Greasy and charged side chains lie close together at this site, so a binder had to cover aromatic and aliphatic surface while also accommodating a scatter of carboxylates. The target was a RelE/ParE family toxin from a type II toxin-antitoxin system of Mucilaginibacter, and the binder was an antibody Fv. Nothing was measured in a lab: both the structures and the verdicts on them were computed.

The target sequence: MEYTVIFSARAVETYDLLFEQILARWGAKKAADFEARVYSLVDIIQQTPLIYQALTQDESLRRCVVHANCSFLYEVKGRNIEIHFFWDNRQEPLL

The starting heavy and light chains: VH: QVQLVQSGAEVKKPGESVKVSCKASGYTFTRYQTHWVRQAPGQGLEWMGWIWATFKQLQYNEKFKGRVTITADKSTSTAYMELSSLRSEDTAVYYCARAKGGLDYWGQGTTVTVSS VL: DIQMTQSPSSLSASVGDRVTITCKASQNVYKYLAWYQQKPGKAPKLLISSATSLQSGVPSRFSGSGSGTDFTLTISSLQPEDFATYFCQQWESPKWTFGQGTKVEIK

Predicted complex (target, then binder):
Amino acid sequence: MEYTVIFSARAVETYDLLFEQILARWGAKKAADFEARVYSLVDIIQQTPLIYQALTQDESLRRCVVHANCSFLYEVKGRNIEIHFFWDNRQEPLL
Amino acid sequence: QVQLVQSGAEVKKPGESVKVSCKASGYTFTRYQTHWVRQAPGQGLEWMGWIWATFKQLQYNEKFKGRVTITADKSTSTAYMELSSLRSEDTAVYYCARAKGGLDYWGQGTTVTVSS
Amino acid sequence: DIQMTQSPSSLSASVGDRVTITCKASQNVYKYLAWYQQKPGKAPKLLISSATSLQSGVPSRFSGSGSGTDFTLTISSLQPEDFATYFCQQWESPKWTFGQGTKVEIK
Repeated sequence: MEYTVIFSARAVETYDLLFEQILARWGAKKAADFEARVYSLVDIIQQTPLIYQALTQDESLRRCVVHANCSFLYEVKGRNIEIHFFWDNRQEPLL
Repeated sequence: QVQLVQSGAEVKKPGESVKVSCKASGYTFTRYQTHWVRQAPGQGLEWMGWIWATFKQLQYNEKFKGRVTITADKSTSTAYMELSSLRSEDTAVYYCARAKGGLDYWGQGTTVTVSS
Repeated sequence: DIQMTQSPSSLSASVGDRVTITCKASQNVYKYLAWYQQKPGKAPKLLISSATSLQSGVPSRFSGSGSGTDFTLTISSLQPEDFATYFCQQWESPKWTFGQGTKVEIK
């Protein structure tokens, strides 16, 4: 079963902001580790879309924890997996 | 300094293929989507597709339906666009561009002329 | 696909005029709309990202407004160097689309 991963415009935007924040605060290695971790998680989700915890009783909406300070929201819509946005876990996400 | 440098102009016959290169410098190539946009003489801009090398993600304009192939070589920071089964209406300037809140840096363009 | 419709297709204006170009999306694109300027023989140049955000090095006479489906590019006082074709473009969808363009001619 083949799924297509799609980054929304908000996901691209929020990913970029978090990457730049990590780079500025923690340097290039930490930013590269963050990027590699996100890539690995996206690959896992593409193969096993429902592996991470459902956000609510809506089984299609899922939260993936990247690390202690970062998560992203994704949604399984038929054969598509839409990554909605990334956020800093110490801040409330804007839904 | 962010720069995108494209391969030179091409003259092709109908039915042939063309492969345009786009070498990125001054930034981490794999971190951003690289888009391809074409413009026929006297016409508007037509989006062809993008590649996001870090996430191995692709999108294509369905209009080109299997005729366009977009690839990237991470080791040379180079994106490629190949258009097959060329027709005279494929005569255009082909641009690559980096995406960051829109297409913020563009290559110089590659003129492809398809004539018999 | 999201269709982007610009108005007008062309216009002529004098130096110093206020010029307004509109762009209508066939569905909600939120703020994810960009404006480009293209001069003959040159690659397009990004003017405005995210509907209203002026790019670095772009003169303050350019401004963008709107959200959702209706967007406007305004040139508050047209200059001779503003002769160009202007494009809107949505990036809300993974499949990007451009408006057909607006040619601005200076008299």

Numbering runs sequentially along each chain, not by an antibody convention. The target presented V5 and F7 on a strand, beside helices carrying A9 to E20 and E35 to V42. In the starting model, heavy-chain W52 and F55 of CDR-H2 lay against the aromatic patch around target F7 and Y15. Heavy-chain R31 paired with target D16 and E20, heavy-chain K100 with E20, and light-chain K31 with E13, while light-chain Y32 and W91 covered target A9. This design was the first lead, and each variant was built on and compared with the current lead.

Heavy-chain F55I + K100R came out far behind in the prediction. F55 had rested against target F7, Y15, V38 and Y39, and K100, in CDR-H3, had formed a salt bridge with target E20. The variant could not be placed on the target with confidence. Isoleucine lacks the broad face of a ring, and arginine keeps the charge but changes its reach and shape, so either could have been responsible.

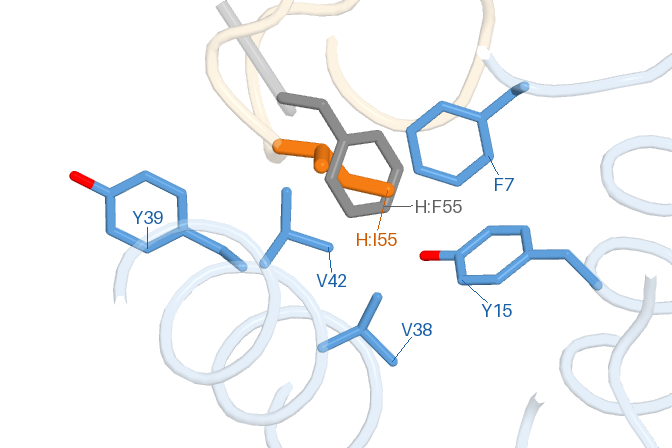
Heavy-chain F55I beside target F7, Y15, V38, Y39 and V42, with the old side chain in gray, the new one in orange and target residues in blue. Throughout, dashed lines are the polar contacts of just the one model drawn; the discussion ignores those that don't recur across predictions.

Heavy-chain F55Y, on its own, was strongly disfavored by the calculation. The tyrosine still met target F7, V38 and Y39, reached V42, and hydrogen-bonded to Y15 where phenylalanine had simply packed. That looks harmless, but a hydroxyl is costly to bury and needs room. I would infer that this pocket suited a purely nonpolar ring, and that the hydrogen bond did not repay the cost.

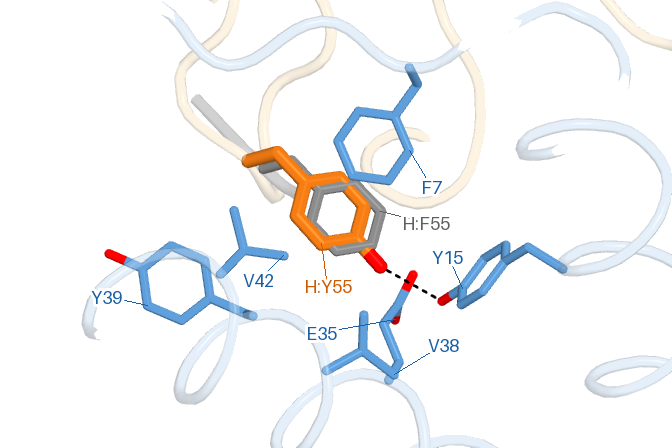
Heavy-chain F55Y among target F7, Y15, V38, Y39 and V42.

Heavy-chain T54S + light-chain S50Q fell behind the current lead in the prediction. In CDR-H2, threonine had leaned on target E35, whereas serine only grazed E35 and Y39. In CDR-L2, glutamine turned a marginal contact with target E13 into a hydrogen bond. Elsewhere, heavy-chain Q57 settled onto target V5, and the salt bridge from heavy-chain K100 to target E20 disappeared. With gains and losses spread this widely, neither substitution could be singled out.

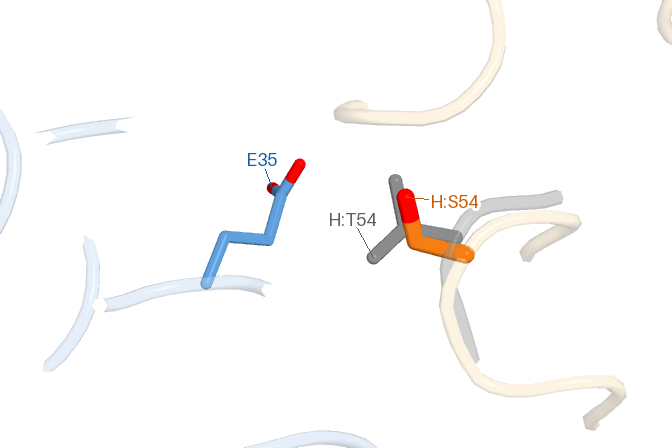
Heavy-chain T54S next to target E35.

The calculation went heavily against heavy-chain R31L + T54L, and no reliable pose emerged. R31, in CDR-H1, had bridged to target D16 and E20, hydrogen-bonded to the D16 backbone and lain against F19. Leucine could mimic only the nonpolar part of that job. The other leucine put extra hydrocarbon where T54 had met target E35. Both substitutions set grease beside carboxylates, a plausible problem, though their shares were not separable.

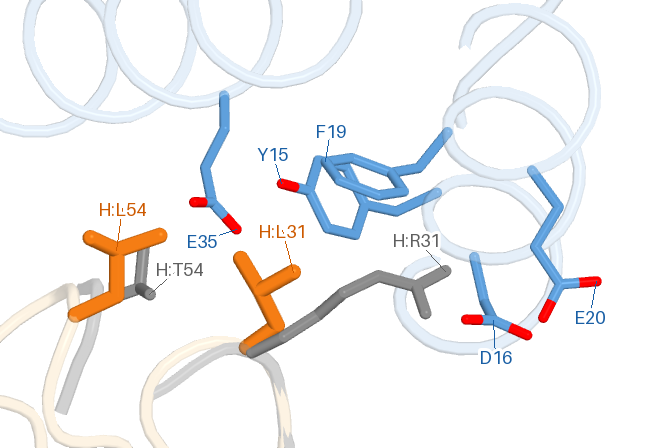
Heavy-chain R31L + T54L laid onto the earlier design's pose, with target Y15, D16, F19, E20 and E35.

Light-chain E92Y came out ahead in the prediction and was carried forward in the current lead. This CDR-L3 position only brushed target A9, before and after, so the contacts did not explain the gain. Removing a negative charge near an acidic surface may have helped, as might an effect on the loop that holds light-chain W91.

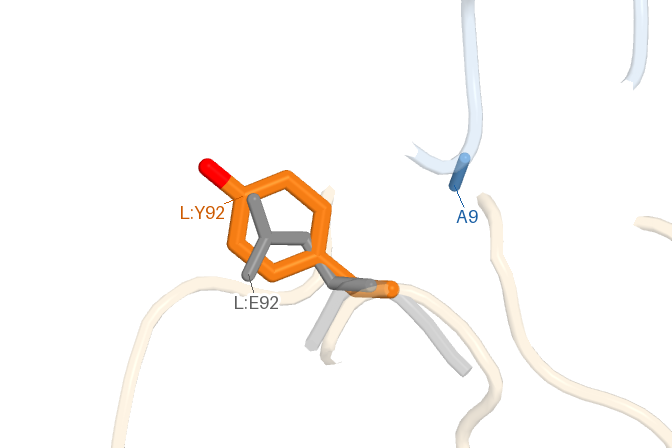
Light-chain E92Y near target A9.

Heavy-chain T54G + Q57M was favored by the calculation, and both substitutions joined light-chain Y92 in the current lead. Glutamine had scarcely reached target V5, but methionine lay across V5 and F7, a natural setting for a flexible nonpolar side chain. Glycine gave up the threonine's contact with target E35 and only skimmed Y39. Heavy-chain F55 now extended to target V42, while heavy-chain K56 lost its packing and hydrogen bond with Y39. CDR-H2 seemed to have traded polar contact for wider hydrophobic cover, although the credit belonged to the pair.

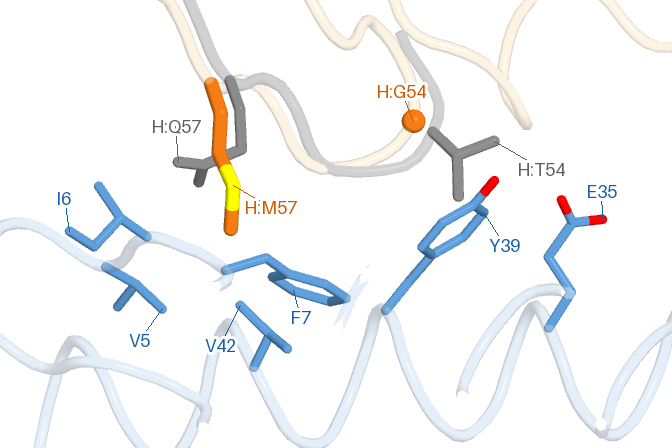
Heavy-chain T54G + Q57M with target V5, F7, E35, Y39 and V42.

Heavy-chain M57D dropped far behind in the prediction. Aspartate still touched target V5 but no longer reached F7. A short, charged side chain is a poor cover for a nonpolar patch, and it probably paid for shedding water as well as for the lost packing.

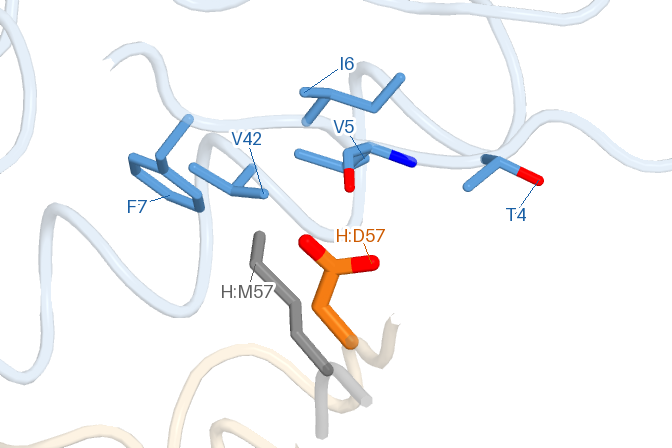
Heavy-chain M57D against the target strand at V5, I6 and F7.

Heavy-chain M57Q + light-chain Y92E, which restored two starting residues, was disfavored by the calculation. Glutamine kept target V5 and found a hydrogen bond to target Q46, but let go of F7. The light-chain glutamate remained at the fringe of target A9. The reversions were not separated, but together they showed that heavy-chain G54 alone could not match the current lead.

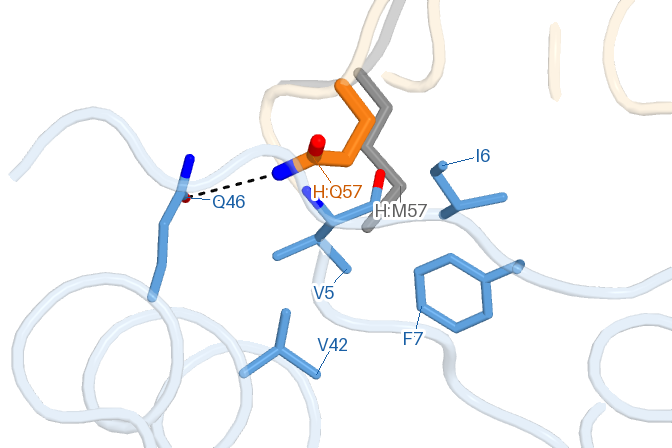
Heavy-chain M57Q near target V5, F7 and Q46.

Heavy-chain Y32R finished about level in the prediction and was not kept. The CDR-H1 tyrosine had hardly touched target D16, and arginine made a salt bridge to it. At the same time heavy-chain K100 lost its bridge to target E20. One ion pair had apparently been exchanged for another, perhaps because neighboring cations competed for the same acidic stretch.

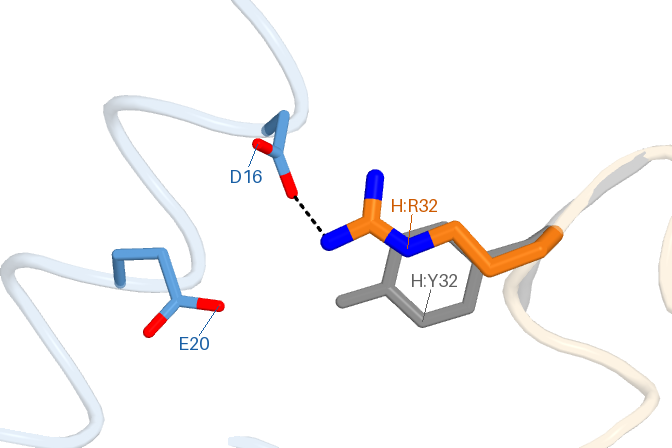
Heavy-chain Y32R facing target D16 and E20.

The calculation was essentially indifferent to heavy-chain T30R, so the current lead stood. A backbone hydrogen bond had linked this CDR-H1 position to target Y39. Arginine instead lay along Y39 and E35 and formed a salt bridge with E35. Ion pairs at a rim compete with water, which may be why this one brought no net gain.

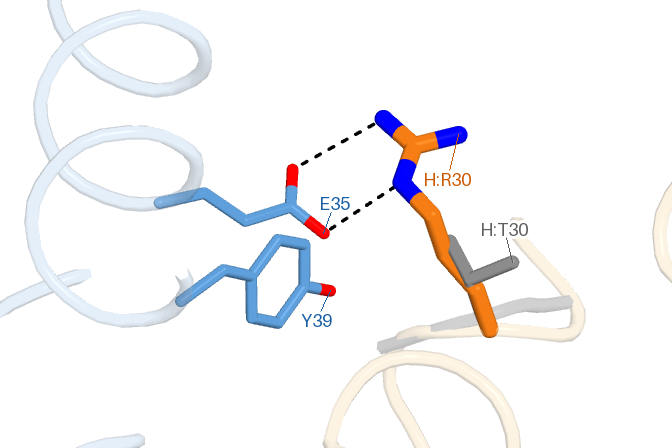
Heavy-chain T30R with target E35 and Y39.

Light-chain K31Y likewise came out neither ahead nor behind in the prediction, and lysine was retained. The salt bridge from CDR-L1 to target E13 gave way to a hydrogen bond and packing against the same glutamate. E13 evidently did not require a positive partner here, since a neutral donor with some added surface did about as well.

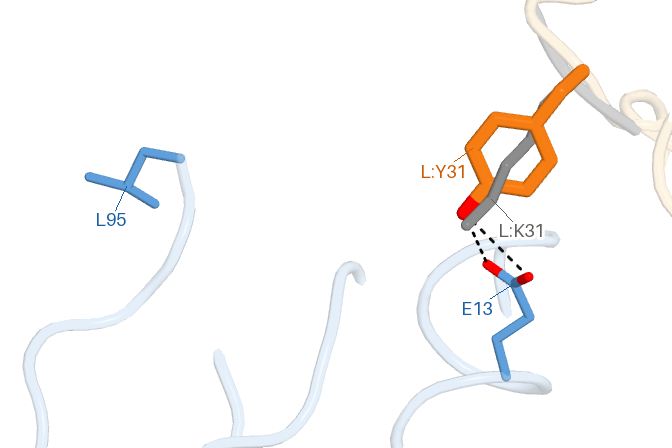
Heavy-chain residues aside, light-chain K31Y is shown with target E13 and L95.

Heavy-chain W52I + K100R was strongly disfavored by the calculation, which left the binding mode uncertain. The indole of W52 had spanned target F7, V12 and Y15, an area that isoleucine is too small to cover. That was a likely source of trouble, but K100R again altered the partner of target E20, and it had now been present in two variants that lost their pose.

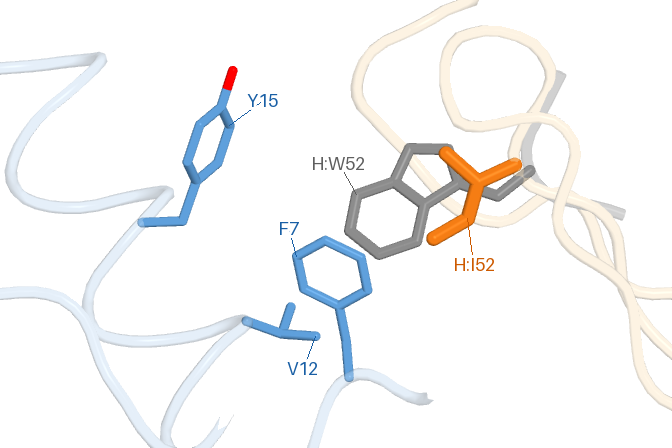
Heavy-chain W52I beside target F7, V12 and Y15.

Heavy-chain G54D + light-chain Y32K ended far behind in the prediction, without a trustworthy pose. The aspartate introduced a negative charge near target E35, where glycine had merely skimmed Y39. The lysine removed a CDR-L1 ring that had both covered target A9 and hydrogen-bonded to E13. Charge repulsion and lost packing were both reasonable explanations, and this variant could not distinguish them.

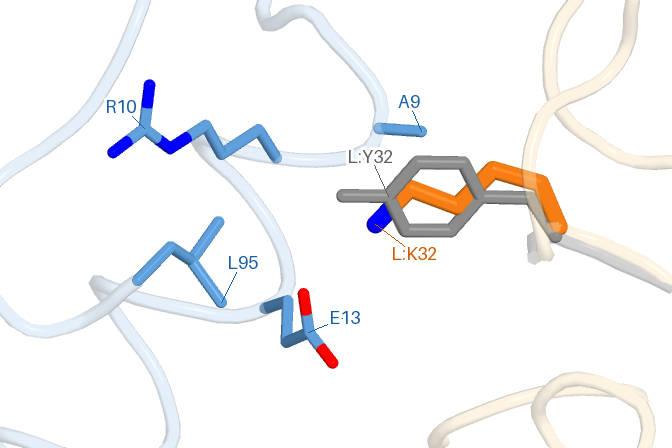
Light-chain Y32K laid onto the earlier design's pose, with target A9, R10 and E13.

Heavy-chain T30I made no real difference in the prediction and was not adopted. Isoleucine packed against target Y39 in place of the backbone hydrogen bond. With threonine, arginine and isoleucine all faring alike, this position looked permissive.

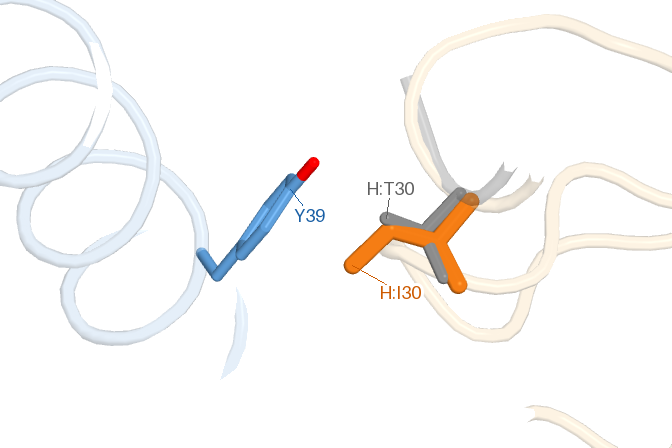
Heavy-chain T30I next to target Y39.

Heavy-chain G54L was disfavored by the calculation. Leucine restored packing on target E35, and heavy-chain K56 regained its hydrogen bond to target Y39, both features of the starting design. More contact was therefore not necessarily better. Glycine may have let CDR-H2 adopt a better-fitting shape, or simply avoided pressing a nonpolar group against a carboxylate.

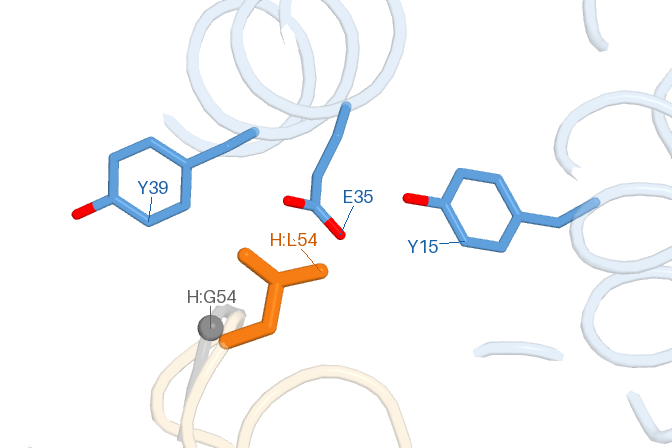
Heavy-chain G54L with target Y15, E35 and Y39.

Heavy-chain R31K + Y32K came out behind in the prediction. In the current lead, R31 sat differently than at the start, lying against target F19 and E35 and forming its salt bridge with E35. K31 kept F19 but paired with target E20, K32 paired with target D16, and heavy-chain K100 lost E20. The exchange at position 32 resembled the neutral one seen with arginine, which cast suspicion on R31K without isolating it.

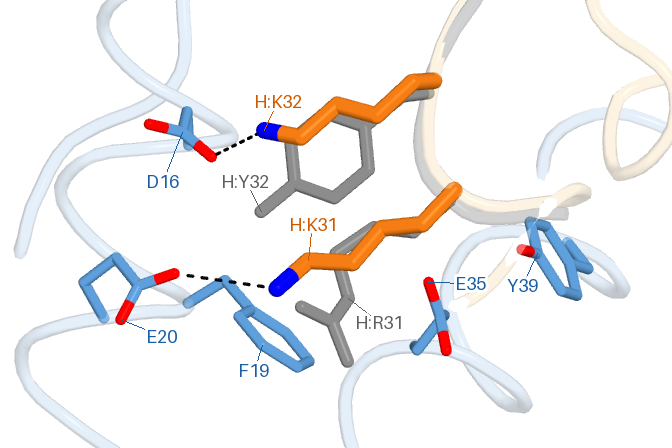
Heavy-chain R31K + Y32K among target D16, F19, E20 and E35.

The calculation also disfavored heavy-chain R31N. Asparagine packed on target Y15 and F19 and hydrogen-bonded to Y15, with a backbone hydrogen bond to E35 but no salt bridge. Around it, heavy-chain T28 met target F19, and heavy-chain T30 and Y32 hydrogen-bonded to target E35 and E20, respectively. However, heavy-chain F55 slipped off target V42 and heavy-chain M57 off V5. The shorter, neutral residue seemed to draw CDR-H1 inward at the expense of CDR-H2 packing.

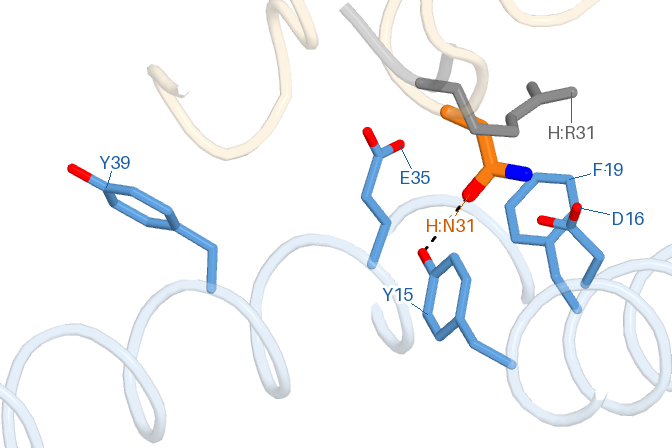
Heavy-chain R31N with target Y15, F19 and E35.

Heavy-chain W52T fell far behind in the prediction, and the model no longer settled on a dependable pose. Threonine could hardly replace the indole's cover of target F7, V12 and Y15. Because this substitution came alone, it showed that losing the tryptophan could be enough to undo the modelled interface, which fitted the earlier result with isoleucine.

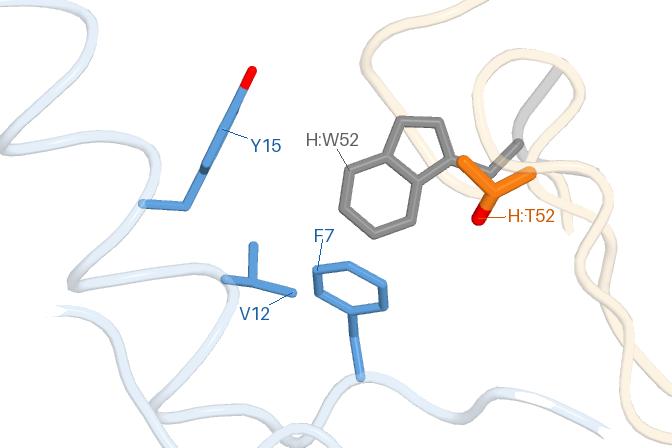
Heavy-chain W52T beside target F7, V12 and Y15.

The best design overall carried heavy-chain T54G + Q57M and light-chain E92Y. It came out far ahead of the start in the prediction, with a confidently modelled interface.

Its sequences: VH: QVQLVQSGAEVKKPGESVKVSCKASGYTFTRYQTHWVRQAPGQGLEWMGWIWAGFKMLQYNEKFKGRVTITADKSTSTAYMELSSLRSEDTAVYYCARAKGGLDYWGQGTTVTVSS VL: DIQMTQSPSSLSASVGDRVTITCKASQNVYKYLAWYQQKPGKAPKLLISSATSLQSGVPSRFSGSGSGTDFTLTISSLQPEDFATYFCQQWYSPKWTFGQGTKVEIK

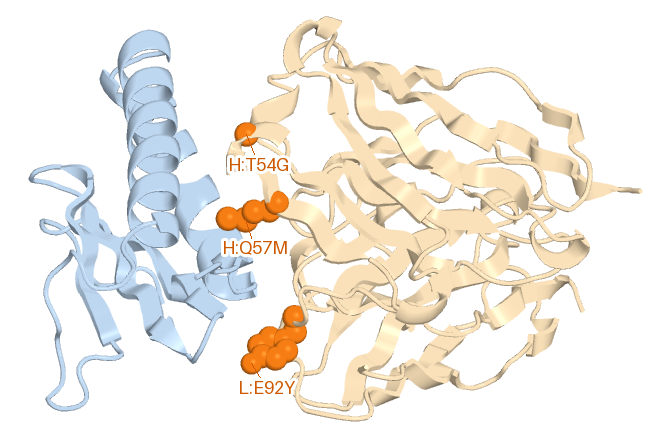
The whole final complex, with the target in pale blue, the binder in pale orange and the side chains that differ from the start as orange spheres.

What the predictions favored against this target was, above all, close nonpolar cover from CDR-H2. That meant tryptophan at heavy-chain 52 over target F7, V12 and Y15, phenylalanine at heavy-chain 55 against target F7, Y15, V38, Y39 and V42, and methionine at heavy-chain 57 across target V5 and F7. Glycine at heavy-chain 54 did better than leucine.

Around that core, the calculation preferred arginine at heavy-chain 31, long enough to lie on target F19 while reaching a carboxylate, and tyrosine over glutamate at light-chain 92. Heavy-chain K100 at target E20 and light-chain Y32 and W91 over target A9 belonged to the best interface, though none was tested alone. Heavy-chain 30 and 32 and light-chain 31 allowed some freedom.

The changes to avoid, by these predictions, were shrinking heavy-chain W52, adding a hydroxyl to heavy-chain F55, putting an acid at heavy-chain 57 and shortening heavy-chain R31. Extra salt bridges and hydrogen bonds at the rim brought no computed gain, and they often came at the price of a contact elsewhere.